# An antibody Fv against a Streptosporangiales carrier domain-containing protein

The target, a carrier domain-containing protein: MTAVPDPGPHADLRRWLIERVAVYLRRPPAEIDPTVKLRAYGLDSIHALSLCVDVEEAVGLLVEPTLAWDHPTIDDIAAHLADLLSGDRTGQGPADTD

The starting Fv: VH: QVQLQESGPGLVKPSETLSLTCTVSGFDMIDYSLHWVRQAPGKGLEWLGVIIGDDLPYYNTPFTSRLTISVDTSKNQFSLKLSSVTAADTAVYYCARTNPAAFDHWGQGTLVTVSS VL: EIVLTQSPDFQSVTPKEKVTITCRASQSVSSSLHWYQQKPDQSPKLLIKHASTLESGIPSRFSGSGSGTDFTLTINSLEAEDAATYYCQQSLRVPRTFGQGTKLEIK

The two are predicted to dock like this:
Amino acid sequence: MTAVPDPGPHADLRRWLIERVAVYLRRPPAEIDPTVKLRAYGLDSIHALSLCVDVEEAVGLLVEPTLAWDHPTIDDIAAHLADLLSGDRTGQGPADTD
Amino acid sequence: QVQLQESGPGLVKPSETLSLTCTVSGFDMIDYSLHWVRQAPGKGLEWLGVIIGDDLPYYNTPFTSRLTISVDTSKNQFSLKLSSVTAADTAVYYCARTNPAAFDHWGQGTLVTVSS
Amino acid sequence: EIVLTQSPDFQSVTPKEKVTITCRASQSVSSSLHWYQQKPDQSPKLLIKHASTLESGIPSRFSGSGSGTDFTLTINSLEAEDAATYYCQQSLRVPRTFGQGTKLEIK
Repeated sequence: MTAVPDPGPHADLRRWLIERVAVYLRRPPAEIDPTVKLRAYGLDSIHALSLCVDVEEAVGLLVEPTLAWDHPTIDDIAAHLADLLSGDRTGQGPADTD
Repeated sequence: QVQLQESGPGLVKPSETLSLTCTVSGFDMIDYSLHWVRQAPGKGLEWLGVIIGDDLPYYNTPFTSRLTISVDTSKNQFSLKLSSVTAADTAVYYCARTNPAAFDHWGQGTLVTVSS
Repeated sequence: EIVLTQSPDFQSVTPKEKVTITCRASQSVSSSLHWYQQKPDQSPKLLIKHASTLESGIPSRFSGSGSGTDFTLTINSLEAEDAATYYCQQSLRVPRTFGQGTKLEIK
């Protein structure tokens, strides 16, 4: 039994996103290039909605259905999610330390 | 070269349906989110809605019951229908795309006047 | 819905001056904030994307800064051709929203 990975920094998010997208597209993860537009792999609107749900469940952030168009690559999505997670923490003040 | 161009009637009677078409060229429309934005004379910009993946629209809250956005990829077109119009719907209507999230290309805009 | 409030609504400015326009969001939009210029009878034109990235072909006198809720568009040395209305726009949430606009006139 393995714990669900915590989608933390970019590297963890990137890896998690590769695995999820590989499932949606029914391709091996090794075939998924995080710098290529997801639309070039044929990601459709149903896949995009599934990704939004999976992101909310794993990360706890509500994302918009336009996510895969506003952030067309896995690297773009990972950077966006990381930015949102950082923004959520900046409102907490200086008490939070690594 | 990326182009978007609005077309449709410039005059619509109250209570009728406003219908516009945006014809695109220079890009594959399924790769971009496609938006409608309007601007009443002398006023600011108002976002109406978006369509993604040729079949998934999202509308600004006041327009949910009156607005339909659709795509015809075979004609390189996407459309706006706004039902039950009033004088408050008089505006310049723009189509636009994002790249990736900012509106990098806009149509010329077309004025639609709602008048008896 | 995320409300964007620009300041000022209107400003009369002298050529070569530095001009600052602000945009305040009702909740954080992170860096998903963009700036547009609109001249009379023209479509909006993208100037700054993602808070601070200058769009290709836009003069370097334009710059943007900020993140979260407070954003600034700066024109470092105003040219006469910069007389226009400026809008901020957020892309974090649906519905997309625009600020009410800031009109700049040349004295």

Binder residues carry H: or L: for the heavy or light chain, numbered sequentially along each, and target residues have no prefix. The structures here were predicted, and every binding outcome was computed from them rather than measured.

The site centred on the target loop from Leu62 to Pro72, flanked by helices. The heavy chain covered Pro65, Thr66, Trp69 and Asp70 and reached Arg39, Ser45 and Leu49. The light chain paired arginines with Glu64 and Asp70 and extended to Asp83 and Leu84.

## H: aspartate 31 to glutamine

H:Asp31, in CDR-H1, only grazed Arg39 and Trp69. The glutamine mutant was predicted to bind far less tightly than the parent. It gave no reliable pose, so a useful attraction between the aspartate and Arg39 remained a guess.

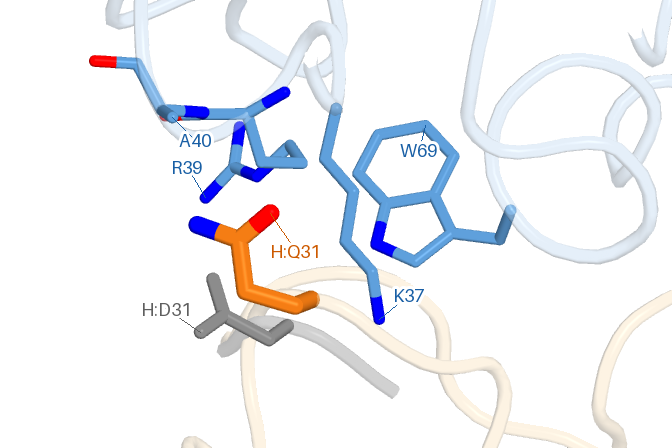
H: aspartate 31 (gray) to glutamine (orange), with target Lys37, Arg39 and Trp69 in blue. Only one of the repeated predictions is pictured each time, with dashes for its possible hydrogen bonds; a bond that most other predictions lack is treated as absent in the text.

## H: tyrosine 32 to isoleucine and H: aspartate 55 to glutamate

H:Tyr32 brushed Lys37 and Trp69, while H:Asp55 in CDR-H2 hydrogen-bonded to Ser45. The prediction for this pair was reduced binding. The complex could not be modelled with confidence, and neither change could be singled out.

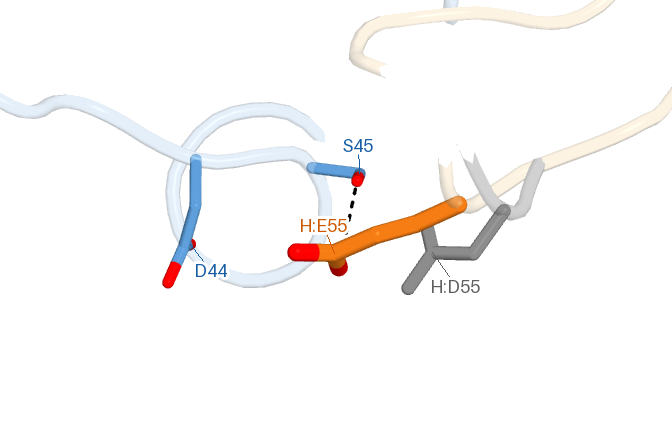
H: aspartate 55 to glutamate, beside Asp44 and Ser45.

## L: arginine 96 to tryptophan

L:Arg96, in CDR-L3, hydrogen-bonded to Thr66 and formed a salt bridge with Asp70. The modelled mutant engaged the target about as strongly as the parent did. Tryptophan packed against Thr66 in a different pose, which may have offset the lost polar contacts.

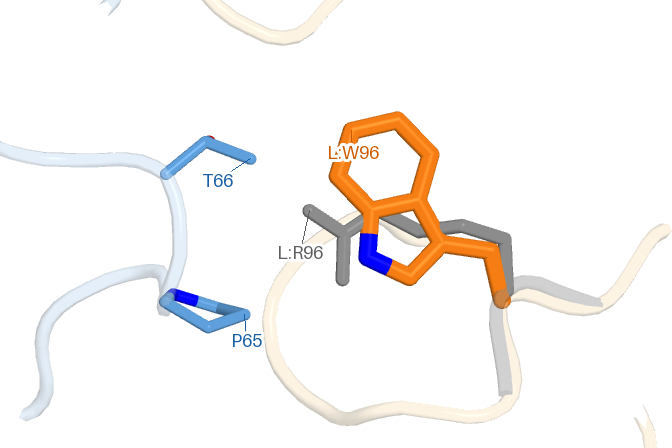
L: arginine 96 to tryptophan near Pro65 and Thr66, with the parent laid onto the new pose.

## H: proline 100 to glycine and L: arginine 93 to glycine

H:Pro100, in CDR-H3, rested on Asp70 and Pro72. L:Arg93 lay against Glu64, forming a salt bridge, and hydrogen-bonded to the Leu62 backbone. With both changes, the predicted hold was neither tighter nor looser. The glycines made little contact, but the pose shifted and L:Ser31 gained a backbone hydrogen bond to Asp83, perhaps compensating.

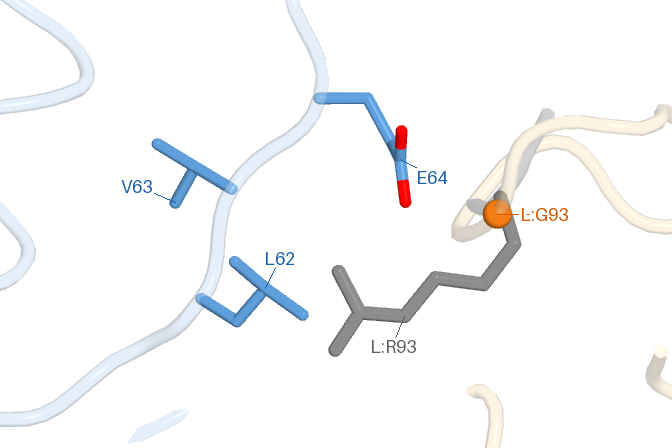
L: arginine 93 to glycine, beside Leu62, Val63 and Glu64.

## H: glycine 53 to lysine

H:Gly53, in CDR-H2, just reached Trp69. With lysine introduced, the computed verdict was severe impairment. No dependable pose emerged; possibly the position lacked room for a long cation, or the loop needed glycine's flexibility.

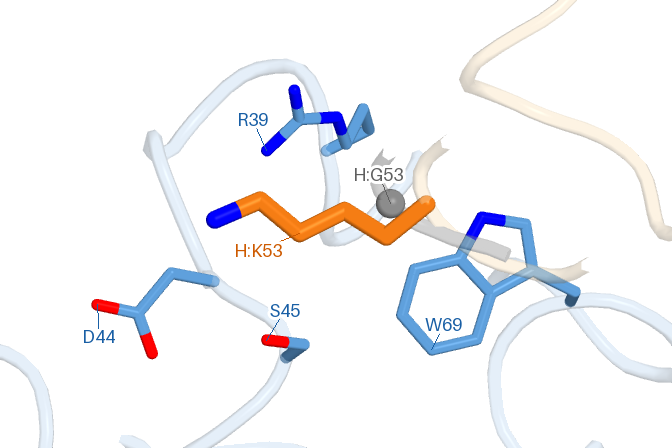
H: glycine 53 to lysine, among Arg39, Asp44, Ser45 and Trp69.

## H: isoleucine 52 to leucine and L: valine 94 to leucine

H:Ile52 packed against Thr66 and Trp69, and L:Val94 against Glu64. Predicted binding improved greatly, and this mutant became the parent. H:Leu52 kept the same partners, L:Leu94 now spanned Glu64, Pro65 and Thr66, and L:Arg93 added packing against Leu62. Leucine branches farther from the backbone than either old residue and probably fitted the central loop better, although the credit belonged to the pair.

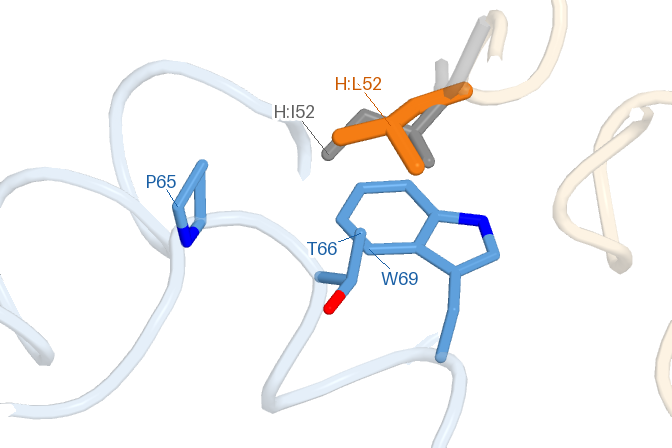
H: isoleucine 52 to leucine, against Pro65, Thr66 and Trp69.

## H: leucine 52 to tyrosine and H: proline 100 to tryptophan

H:Leu52 sat on Thr66 and Trp69, and H:Pro100 on Asp70 and Pro72. The double mutant was expected to bind far less tightly than the parent. It could not be placed reliably, and either aromatic might have crowded the loop.

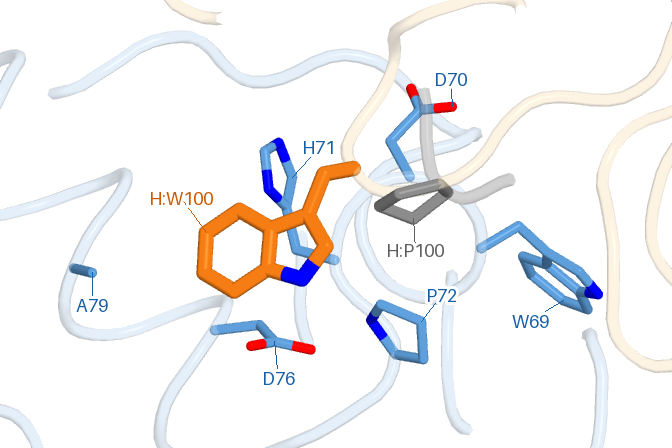
H: proline 100 to tryptophan, near Asp70, Pro72 and Asp76.

## H: isoleucine 30 to alanine and H: alanine 101 to glycine

H:Ile30 contacted Arg39 and made a backbone hydrogen bond to Trp69, while H:Ala101 leaned on Asp70. The predicted call was reduced binding. H:Ala30 kept both contacts, but H:Gly101 scarcely met Asp70, and H:Pro100 lost Pro72. That suggested a slacker CDR-H3, though neither change was tested alone.

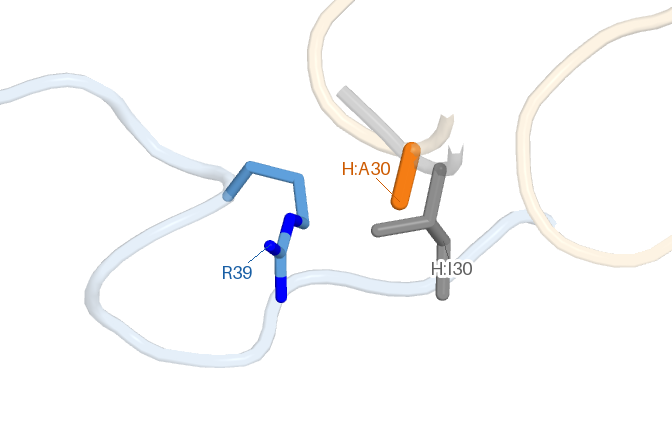
H: isoleucine 30 to alanine, beside Arg39.

## L: serine 32 to tyrosine

L:Ser32, in CDR-L1, made only glancing contact with His80. In the prediction, this mutant engaged the target more strongly than the parent did, and it became the new parent. Tyrosine packed against His71 and His80 and hydrogen-bonded to His80 and Asp83. A ring tipped with a hydroxyl apparently bridged a gap that serine could not, outweighing the loss of the H:Ile30 backbone bond to Trp69.

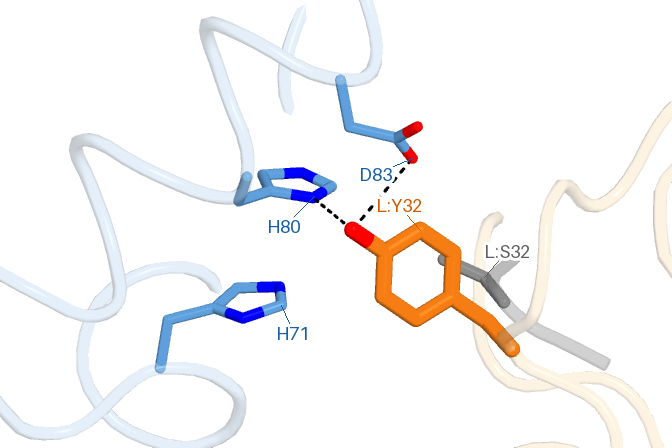
L: serine 32 to tyrosine, with His71, His80 and Asp83.

## L: tyrosine 32 to asparagine

L:Tyr32 linked those two histidines and Asp83. With asparagine, the computed hold was looser. The shorter amide only skimmed that patch, and H:Ser33 and H:Leu56 lost their packing against Trp69 and Leu49, respectively. Gains elsewhere, including a hydrogen bond from L:Ser31 to Asp83, did not make up the difference, so polarity without the ring's reach seemed insufficient.

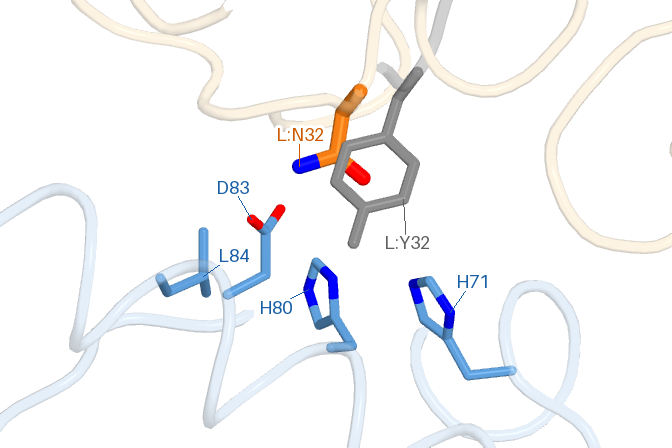
L: tyrosine 32 to asparagine, with His71, His80, Asp83 and Leu84.

## H: proline 100 to tryptophan

H:Pro100 still lay against Asp70 and Pro72. With tryptophan introduced alone, the predicted verdict was essentially no change. The indole packed against Lys37, Pro72 and Asp76 and hydrogen-bonded to Asp76, without evident benefit. This tolerance pointed to H:Tyr52 as the likelier problem in the earlier pair, although the parent had since changed.

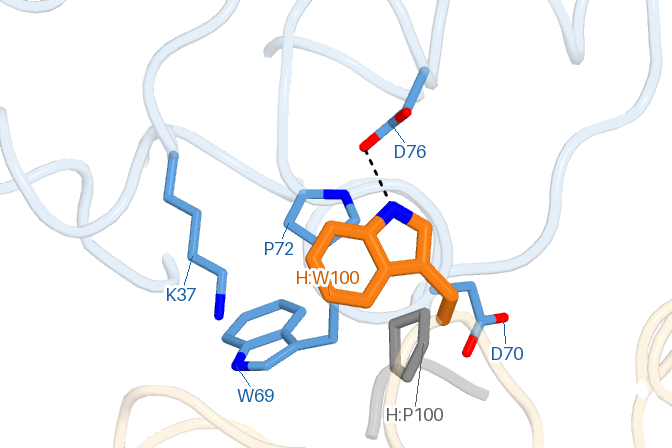
H: proline 100 to tryptophan, among Lys37, Asp70, Pro72 and Asp76.

## H: serine 33 to tyrosine

H:Ser33, in CDR-H1, was tucked against Trp69. Predicted binding with tyrosine worsened sharply. There was no trustworthy pose, most plausibly because a ring could not fit where serine already met the target.

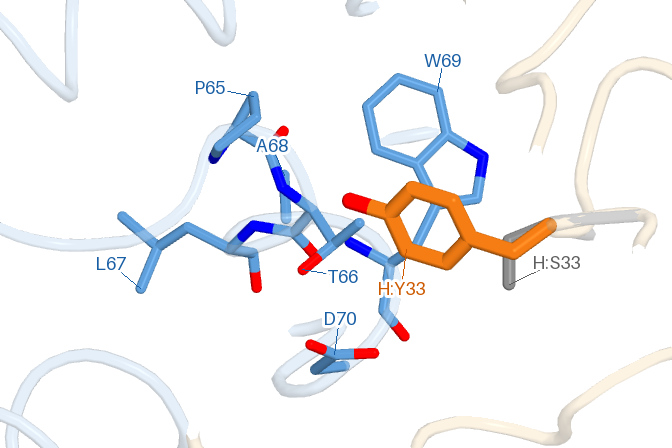
H: serine 33 to tyrosine, laid onto the parent's pose beside Pro65 through Asp70.

## H: tyrosine 32 to asparagine and L: arginine 93 to lysine

H:Tyr32 grazed Trp69, while L:Arg93 held Glu64 and the Leu62 backbone. This mutant was expected to bind about as well as the parent. Asparagine stayed peripheral, and lysine packed against Glu64 without the salt bridge or hydrogen bond. As with glycine, the arginine's polar contacts looked dispensable.

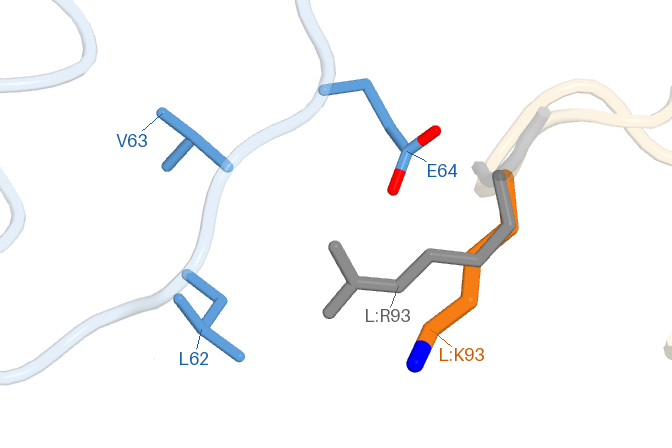
L: arginine 93 to lysine, beside Leu62, Val63 and Glu64.

## L: leucine 92 to tyrosine and L: leucine 94 to aspartate

L:Leu92 lightly touched Glu64, His80 and Leu84, and L:Leu94 covered Glu64 through Thr66. The prediction was greatly reduced binding. L:Tyr92 packed against His80 and Leu84, but L:Asp94 lost Pro65 and Thr66 and put a negative charge beside Glu64. Repulsion and lost packing were the likely causes, though the tyrosine could not be cleared.

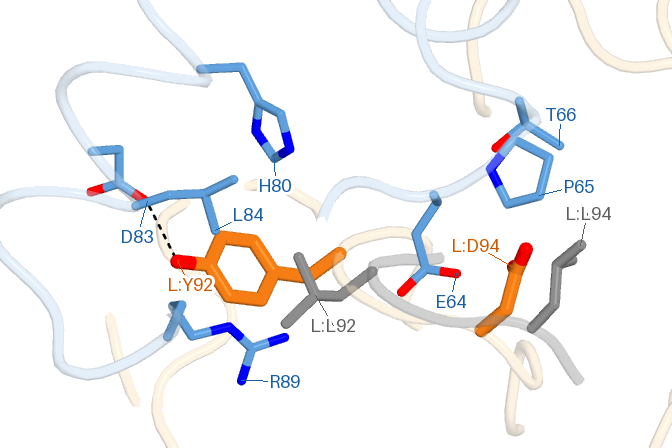
L: leucine 92 to tyrosine and L: leucine 94 to aspartate, with Glu64, Pro65, Thr66, His80 and Leu84.

## H: tyrosine 32 to isoleucine

H:Tyr32 sat at the fringe of Trp69. The modelled mutant engaged the target about as strongly as the parent did. Isoleucine was equally marginal; elsewhere, H:Ile30 regained its bond to Trp69 and L:Arg96 lost its bond to Thr66. Suspicion for the earlier paired loss therefore fell on H:Glu55, albeit in a different parent.

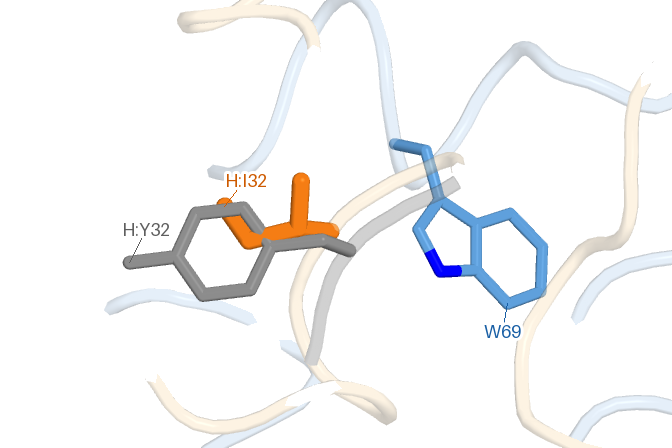
H: tyrosine 32 to isoleucine, near Trp69.

## H: leucine 52 to asparagine and L: arginine 93 to valine

H:Leu52 packed across Pro65, Thr66 and Trp69, and L:Arg93 engaged Leu62 and Glu64. The computed hold became far looser, with no credible pose. Since other replacements of L:Arg93 had been tolerated, a polar amide on that largely nonpolar patch was the stronger suspect.

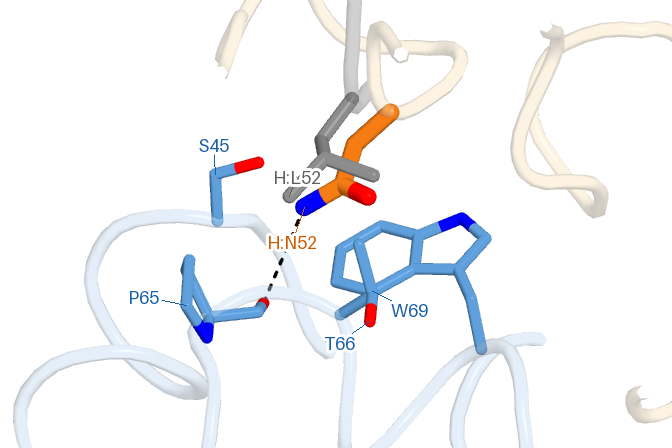
H: leucine 52 to asparagine, with Ser45, Pro65, Thr66 and Trp69.

## H: tyrosine 58 to phenylalanine

H:Tyr58, in CDR-H2, rested on Pro65. With phenylalanine introduced, the computed verdict was no real change. The ring kept that contact, suggesting that the hydroxyl contributed little.

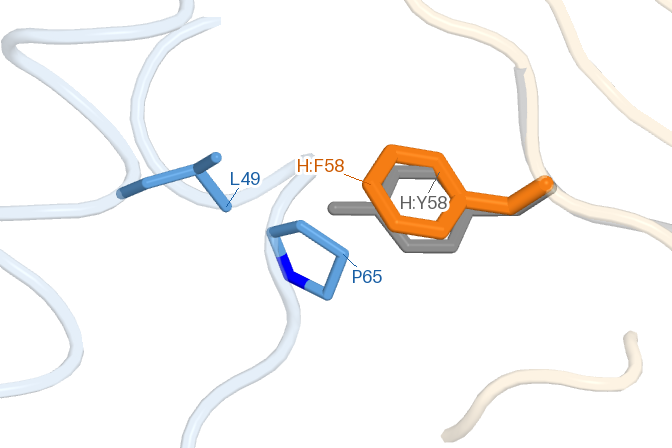
H: tyrosine 58 to phenylalanine, near Leu49 and Pro65.

## H: aspartate 55 to leucine and H: tyrosine 58 to phenylalanine

H:Asp55 hydrogen-bonded to Ser45, and H:Tyr58 lay on Pro65. Predicted binding with both changes held. Leucine packed against Ser45 and phenylalanine kept Pro65, so the hydrogen bond appeared replaceable. The contacts did not explain why glutamate might have been less welcome.

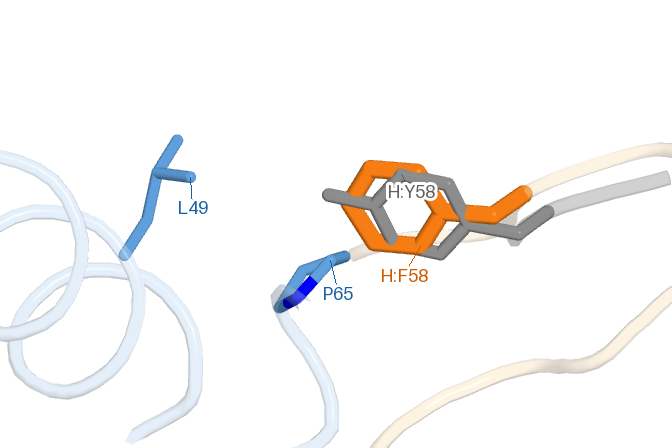
H: tyrosine 58 to phenylalanine in the double mutant, near Leu49 and Pro65.

## The final design and what the target favored

The best design overall: VH: QVQLQESGPGLVKPSETLSLTCTVSGFDMIDYSLHWVRQAPGKGLEWLGVILGDDLPYYNTPFTSRLTISVDTSKNQFSLKLSSVTAADTAVYYCARTNPAAFDHWGQGTLVTVSS VL: EIVLTQSPDFQSVTPKEKVTITCRASQSVSSYLHWYQQKPDQSPKLLIKHASTLESGIPSRFSGSGSGTDFTLTINSLEAEDAATYYCQQSLRLPRTFGQGTKLEIK

It carried H: isoleucine 52 to leucine, L: valine 94 to leucine and L: serine 32 to tyrosine. Its interface was modelled confidently, and it was predicted to bind far better than the start.

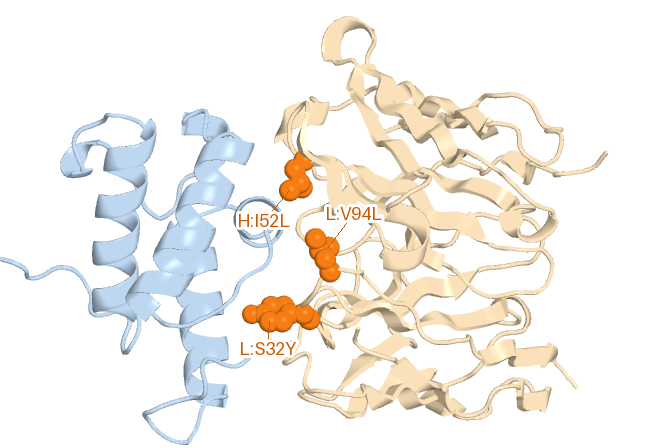
The final complex, with the target pale blue, the binder pale orange and the changed side chains as orange spheres.

The predictions favored leucines at H:52 and L:94, together covering Glu64, Pro65, Thr66 and Trp69, and tyrosine at L:32 to reach His71, His80 and Asp83. They also favored keeping H:Asp31 and the small H:Ser33 and H:Gly53 beside Trp69. There was latitude at H:32, H:100, L:93 and L:96, and either tyrosine or phenylalanine served at H:58.

They argued against bulk at H:33 or H:53 and a short side chain at L:32. Less certainly, because the changes came in pairs, they disfavored an aromatic or polar residue at H:52, an acid at L:94, glutamate at H:55, and trimming H:Ile30 and H:Ala101 together. Overall, they favored snug packing along the central loop and against the two histidines more than either salt bridge.